Student: The target is the thiosulfate sulfurtransferase GlpE from Gammaproteobacteria: METFTEITPEQAFELVENEGGTLCDIRDARRYAYSHAQEAFHLTNESYGHLLDEVDYDEPLIIMCYHGVSSRNTAQFLVEQGFEQVYSVKGGFDGWVHAGLPIETAY

The starting antibody Fv is: VH: EVQLVESGGGLVKPGGSLRLSCAASGFTFSIYALNWVRQAPGKGLEWVGRIMIKKKGGPTDYAAPVKGRFTISRDDSKNTLYLQMNSLKSEDTAVYYCTTMFFVNFGLSITYYWGQGTLVTVSS VL: QSVLTQPPSVSGAPGQRVTISCTGSSSNIGGYPFLYWYQQLPGTAPKLIIYGNSNRQSGVPDRFSASKSGPSASLAITGLQAEDEADYYCQSYGSSLSSGLVFGTGTKVTVL

Here is the predicted structure of the unmutated complex.
């Protein structure tokens, strides 16, 4: 069965650092701009085409929302588009922050 | 506004061929995978096949009943999906829909957009 | 065998509650993270009403609700209205990406 995998923020960080994974943040522009995971790509309807230019189908693609719920729907959408390694981050950006992982801020 | 409009349906004899089209508008067609789904009169929905985006090489997958007889293609320059149906059988009689999974509201929700369908009747 | 089984029909009077079951195998519906529900009004294309097991699509009344537990799922319609008379389909995925979309057998809802 082809579907996404749910992973912890720590596992997502390891995929980004060690496996060439691309971390995507699907939160709204204000939340993303204020603070987001280090190097997170802001995935929107408008940026989706750019993501396809940058990520090959066999590379890890990690989807993050704020609490890890809505990112599951986006992850399944990407599986249906043919991405082979799709992940959703348990606990989302909130979990990422509580795990002490690197962030970028506008302030 | 997103629209999918199927065309090319009609009456055809068993063993014949038809080519269906699905014209898309209101979104960037080239970056979405697309499906054909059919519905025989008075029956349920049945997946026919899917084509992925050309960046992945445009691979296609087919349901067992149509494999080897139907061919899905896409022309991204015309925003059009095609279904070439060969060696048609009476059991291929159905309304044919194109549909695509699409996410909206900045990834907060998803939907499937559907065309209104085109009827194919295979009868002697 | 990728089959999602629904009752062929259910009926209710206006104002009543009806439920539609959708049952697969543990390798089908039980192994999938999400299930979708469609409403098909007579003579029209299917319309997605529920995504991600329980999320109502925009514009769908809150009298529609859905849930999934393992290989079983259900759609409930409370406060049944004449406009709810339609065919309803659940949908999941096959055993692999190449197996495509798998639809339930369909349920006709009749408003008495």
């Amino acid at each position: 069965m082809e579907t996404f995998t749910e992973i912890t923020p720590e596992q997502a960080f390891e995929l980004v650092e060690n496996e060439g994974g691309t971390l995507c943040d699907i939160r709204d522009a204000r939340r993303y701009a204020y603070s987001h995971a280090q190097e997170a790509f802001h995935l929107t309807n408008e940026s989706y085409g750019h993501l396809l230019d940058e990520v090959d189908y066999d590379e890890p693609l990690i989807i993050m929302c704020y609490h890890g719920v809505s990112s599951r729907n986006t992850a399944q959408f990407l599986v249906e588009q043919g991405f082979e390694q799709v992940y959703s981050v348990k606990g989302g950006f909130d979990g990422w922050v509580h795990a002490g992982l690197p962030i970028e801020t506008a302030y | 506004e997103v629209q999918l409009v199927e065309s090319g349906g009609g009456l055809v004899k068993p063993g014949g061929s038809l080519r269906l089209s699905c014209a898309a508008s209101g979104f960037t067609f080239s970056i979405y995978a697309l499906n054909w789904v059919r519905q025989a009169p008075g029956k349920g929905l049945e997946w026919v096949g899917r084509i992925m985006i050309k960046k992945k090489g445009g691979p296609t997958d087919y349901a067992a009943p149509v494999k080897g007889r139907f061919t899905i293609s896409r022309d991204d320059s015309k925003n059009t999906l095609y279904l070439q149906m060969n060696s048609l059988k009476s059991e291929d009689t159905a309304v044919y829909y194109c549909t695509t999974m699409f996410f909206v509201n900045f990834g907060l929700s998803i939907t499937y957009y559907w065309g209104q369908g085109t009827l194919v009747t295979v009868s002697s | 065998q990728s089959v999602l089984t629904q009752p062929p029909s259910v009926s209710g009077a206006p104002g009543q509650r009806v439920t539609i079951s959708c049952t697969g195998s543990s390798s089908n519906i039980g192994g999938y993270p999400f299930l979708y529900w469609y409403q098909q009004l007579p003579g029209t294309a299917p319309k997605l009403i529920i995504y991600g097991n329980s999320n109502r699509q925009s514009g769908v009344p809150d009298r529609f609700s859905a849930s999934k537990s393992g290989p079983s799922a259900s759609l409930a319609i409370t406060g049944l209205q004449a406009e709810d008379e339609a065919d309803y389909y659940c949908q999941s995925y096959g055993s692999s990406l190449s197996s495509g979309l798998v639809f339930g057998t369909g349920t006709k809802v009749t408003v008495l």

Where do they meet?

Tutor: The heavy chain covers target helix residues Y48, L52, F77 and Q81 and nearby loops. The light chain meets the target's N-terminus, N73, Q76 and E80. Numbering is sequential along each chain. Both the structures and the verdicts on whether binding rises, falls or holds are computed, not measured.

Student: What does N to I at heavy position 105 do?

Tutor: The predicted effect is neutral. Either side chain only grazes target N45, so the added hydrophobicity probably has little to rest against. The starting design remains the incumbent, the best so far and the basis for each new variant.

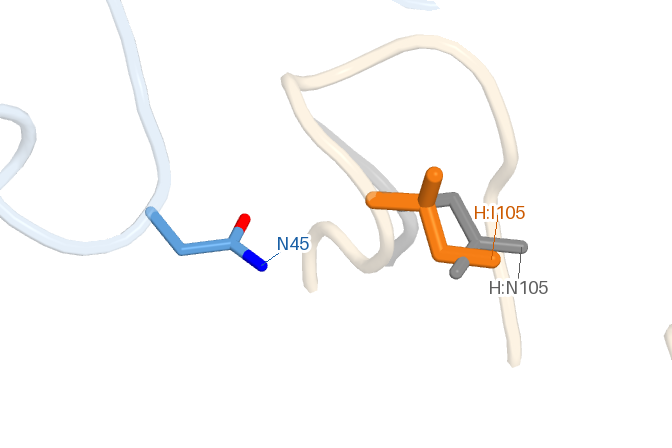
Heavy N to I at position 105, with the old side chain gray, the new one orange and target N45 blue. Only one of the repeated predictions is pictured each time, with dashes for its possible hydrogen bonds; some don't hold up in repeat predictions, and the text doesn't count them.

Student: And I to F at heavy position 31?

Tutor: That is predicted to boost binding, and becomes the incumbent. Heavy F31 keeps the backbone hydrogen bond to target Y48 and the packing against Y48 and L52, and also reaches G49. Glycine leaves the helix surface exposed, which may suit a flat ring.

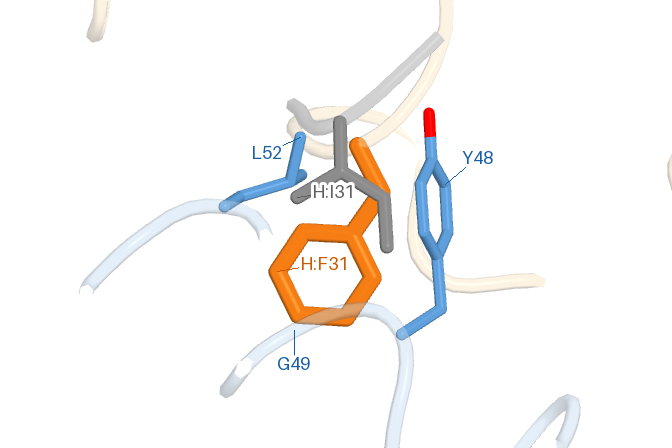
Heavy I to F at position 31, beside target Y48, G49 and L52.

Student: What about M to D at heavy position 52 with K to L at heavy position 56?

Tutor: Predicted binding is about level, so neither is kept. Heavy M52 lies against target Q81 and G82, which aspartate hardly reaches. Heavy L56 gives up lysine's salt bridge to target D56 and hydrogen bond to the V55 backbone, but keeps Y57 and adds G82 and F83. The new packing may offset the losses.

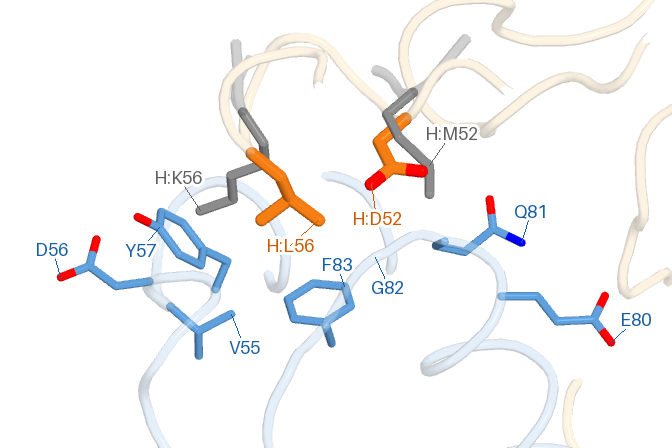
Heavy M to D at position 52 and K to L at position 56, near target V55 to Y57 and E80 to F83.

Student: Y to F at light position 32?

Tutor: The model sees little difference, and the incumbent stays. Light Y32 rests against target E2 and T3, while phenylalanine finds no lasting partner. Those contacts seem to contribute little here.

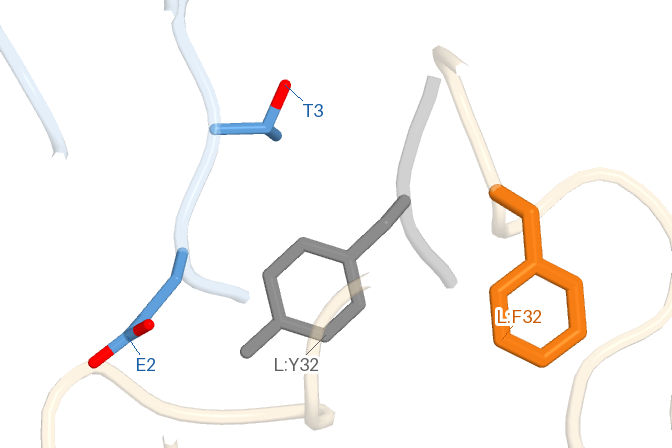
Light Y to F at position 32, with target E2 and T3.

Student: How does S to N at light position 99 fare?

Tutor: It is predicted to leave binding unchanged and is dropped. Neither polar side chain consistently touches the target.

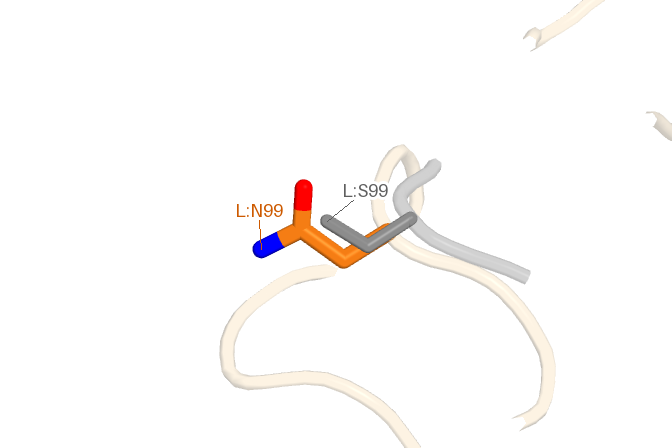
Light S to N at position 99, with no target residue close enough to draw.

Student: Suppose Y to W at heavy position 32 comes with Y to R at light position 93.

Tutor: The predicted effect is neutral, so the incumbent holds. Heavy W32 covers target Y48 and F77 as tyrosine does, and light R93 replaces a hydrogen bond to target E80 with a salt bridge. Other contacts appear, but heavy F31 and A33 lose their backbone hydrogen bonds to the target, perhaps cancelling any benefit.

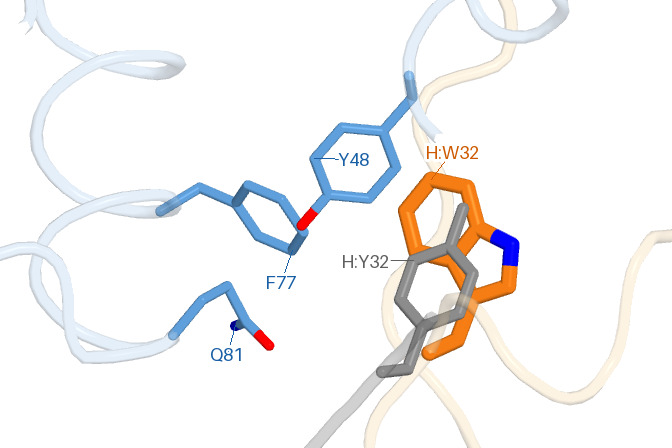
Heavy Y to W at position 32, among target Y48, F77 and Q81.

Student: What of K to R at heavy position 55 with F to V at heavy position 103?

Tutor: A predicted gain, and both carry forward. Heavy K55 simply lies against target L52 and D53, whereas arginine keeps L52 and forms a salt bridge with D53. Heavy V103 retains target F77 but lets go of T74. Pairing a guanidinium with a carboxylate is a plausible cause, though neither mutation is tested alone.

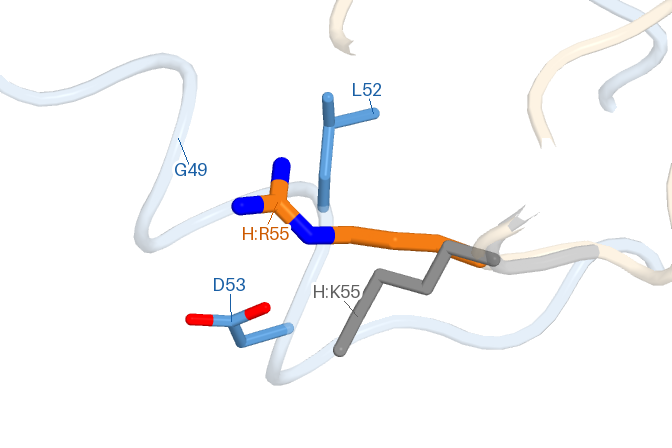
Heavy K to R at position 55, by target G49, L52 and D53.

Student: And F to N at heavy position 106 with G to A at heavy position 107?

Tutor: This variant is less likely to bind, by the model, and is discarded. Heavy F106 nestles among target I26, L43, T44, N45, Y48, T74 and F77, while the smaller, polar asparagine only skims I26. Heavy A107 loses glycine's backbone hydrogen bond to target S70. Vacating a largely hydrophobic hollow probably hurts, but both mutations may contribute.

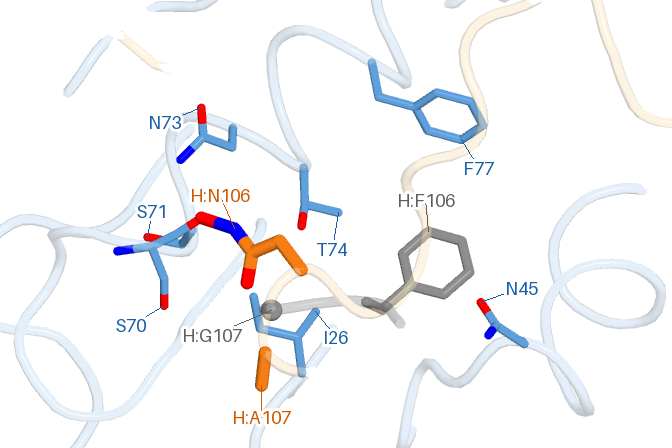
Heavy F to N at position 106 and G to A at position 107, near target I26, N45, S70, T74 and F77.

Student: What happens with A to R at heavy position 33 plus G to E at light position 52?

Tutor: A large predicted loss, so neither survives. Heavy R33 keeps alanine's contacts with target Q81 and adds a salt bridge to E80, and light E52 presses against target N73, which glycine only brushes. Meanwhile heavy Y32 leaves target Y48, and light Y51 leaves target N73. The long, charged side chains may crowd their neighbours, though the contacts don't fully explain so steep a drop.

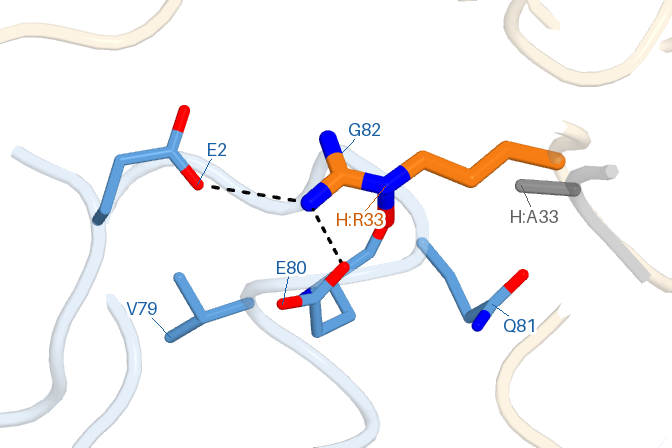
Heavy A to R at position 33, with target E2 and V79 to G82.

Student: Y to L at heavy position 112?

Tutor: The predicted effect is negative, and tyrosine stays. Heavy Y112 has only a glancing contact with target E80, and leucine has no stable one. That hardly explains the result; the ring might support its own loop.

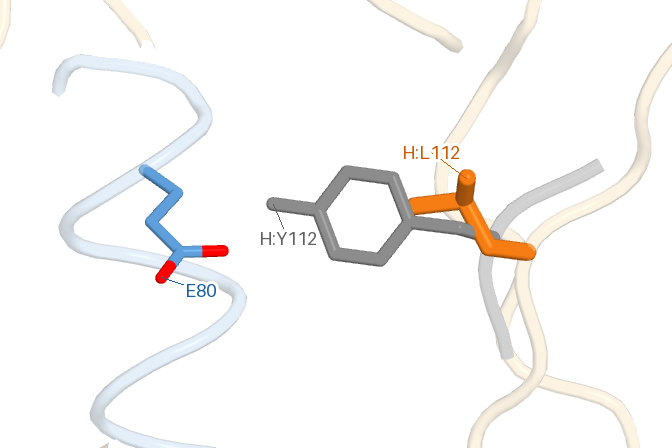
Heavy Y to L at position 112, near target E80.

Student: How about V to I at heavy position 103?

Tutor: Predicted binding holds steady, so valine remains. Heavy I103 keeps target F77 and adds T74, which phenylalanine also reaches from here. Touching T74 from this position apparently adds little.

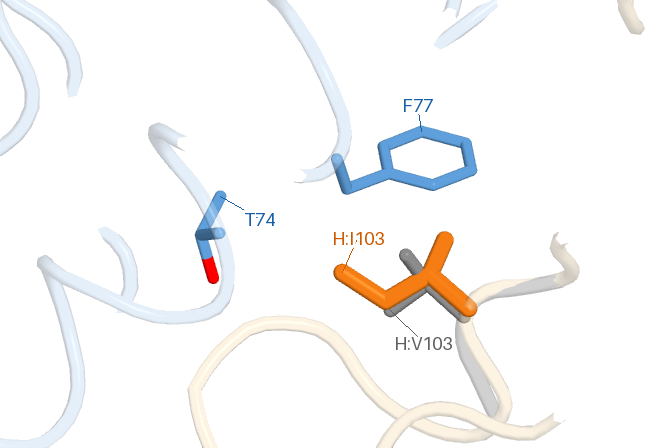
Heavy V to I at position 103, beside target T74 and F77.

Student: What about F to D at heavy position 31 with F to M at heavy position 106?

Tutor: Together they are predicted to boost binding, giving a new incumbent. Heavy D31 loses target G49 but keeps Y48 and L52. Heavy M106 fills the same hollow as phenylalanine, apart from target F77, and its backbone now hydrogen-bonds to N45 and T74. Neighbouring backbone bonds shift too, with heavy N105 engaging target N45 and heavy G107 switching from target S70 to N73. Flexible methionine may let the loop settle better. Whether aspartate helps or is merely carried along is unresolved.

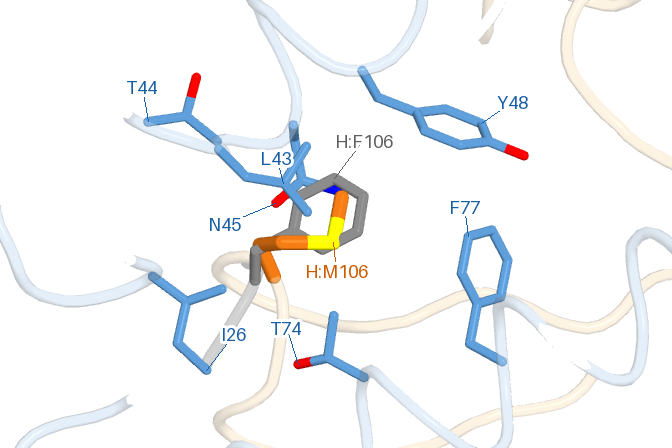
Heavy F to M at position 106, among target I26, L43, T44, N45, Y48, T74 and F77.

Student: And R to I at heavy position 55 with K to Q at heavy position 56?

Tutor: That pair is predicted to diminish binding sharply and is rejected. Heavy R55 and K56 form salt bridges with target D53 and D56, and the lysine also hydrogen-bonds to the target backbone at L52 and V55. Isoleucine makes no lasting contact, and glutamine just grazes target Y57. This acidic edge seems to favor positive charge, although the earlier variant with heavy L56 suggests that losing that lysine can be tolerated.

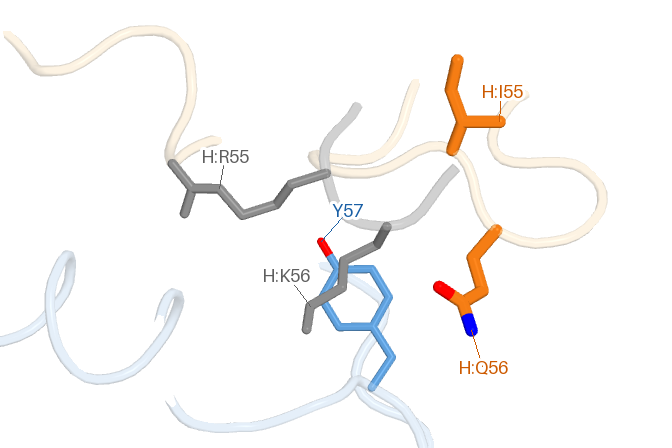
Heavy R to I at position 55 and K to Q at position 56, near target Y57, with the old binder laid onto the new pose.

Student: What does A to L at heavy position 33 do alongside L to F at light position 97?

Tutor: The predicted effect is positive, and this becomes the incumbent. Light L97 scarcely reaches target E2 and V79, whereas phenylalanine spreads over M1, E80, Q81 and G82. Heavy L33 still rests on target Q81 but loses alanine's backbone hydrogen bond, and heavy D31 loses its own to target Y48. The ring's broader packing may outweigh those losses, but the two mutations can't be credited separately.

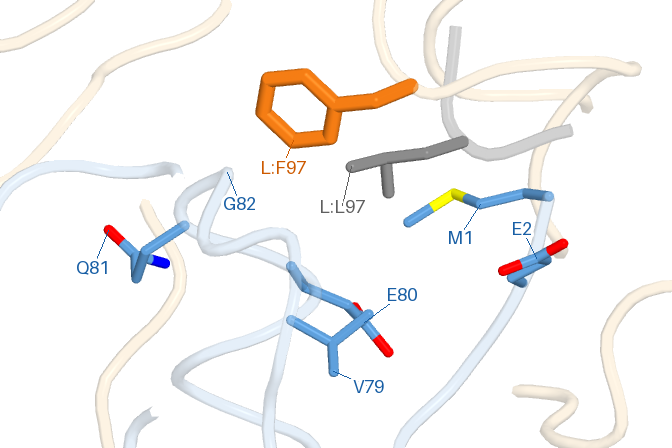
Light L to F at position 97, with target M1, E2 and V79 to G82.

Student: And G to A at heavy position 107 by itself?

Tutor: A predicted loss, so glycine stays. Alanine touches target I26 but gives up the backbone hydrogen bond to N73, and light Y36 loses its hydrogen bond to target Q76. The loop probably needs glycine's small size or backbone freedom to lie against the helix.

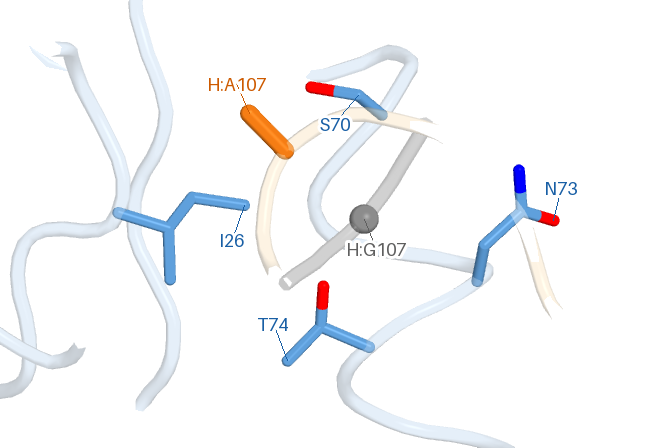
Heavy G to A at position 107, near target I26, S70, N73 and T74.

Student: Which design comes out best?

Tutor: The incumbent with heavy D31, L33, R55, V103 and M106 and light F97. By the model, it is far more likely to bind than the start, and its interface is predicted with confidence. Its sequence is: VH: EVQLVESGGGLVKPGGSLRLSCAASGFTFSDYLLNWVRQAPGKGLEWVGRIMIKRKGGPTDYAAPVKGRFTISRDDSKNTLYLQMNSLKSEDTAVYYCTTMFVVNMGLSITYYWGQGTLVTVSS VL: QSVLTQPPSVSGAPGQRVTISCTGSSSNIGGYPFLYWYQQLPGTAPKLIIYGNSNRQSGVPDRFSASKSGPSASLAITGLQAEDEADYYCQSYGSSFSSGLVFGTGTKVTVL

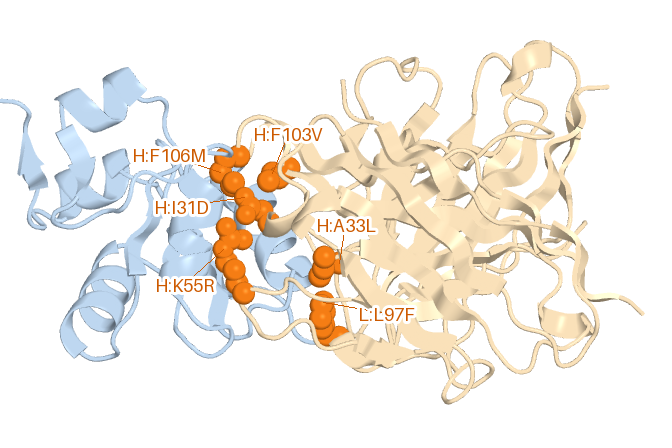
The whole final complex, target pale blue and binder pale orange, with side chains that differ from the start as orange spheres.

Student: So what does this target want from a binder?

Tutor: The predictions favor a sizeable hydrophobic side chain at heavy 106, in the hollow around target I26, L43 and Y48. Next to it they favor glycine at heavy 107, with the loop's backbone bonding to target N45, N73 and T74. They also favor positive charge at heavy 55 and 56, facing target D53 and D56, and keeping tyrosine at heavy 112.

Around target E80 and Q81, uncharged packing does well, as with light F97 and heavy L33 together. Heavy 32 meets target Y48 and F77 with either aromatic ring tried, heavy 103 accepts valine or isoleucine, and heavy 31 shows no single preferred chemistry.

They argue against pairing a small polar residue at heavy 106 with alanine at 107, against that alanine alone, and against removing both charges at heavy 55 and 56. They also disfavor combining heavy R33 with light E52, despite the extra salt bridge.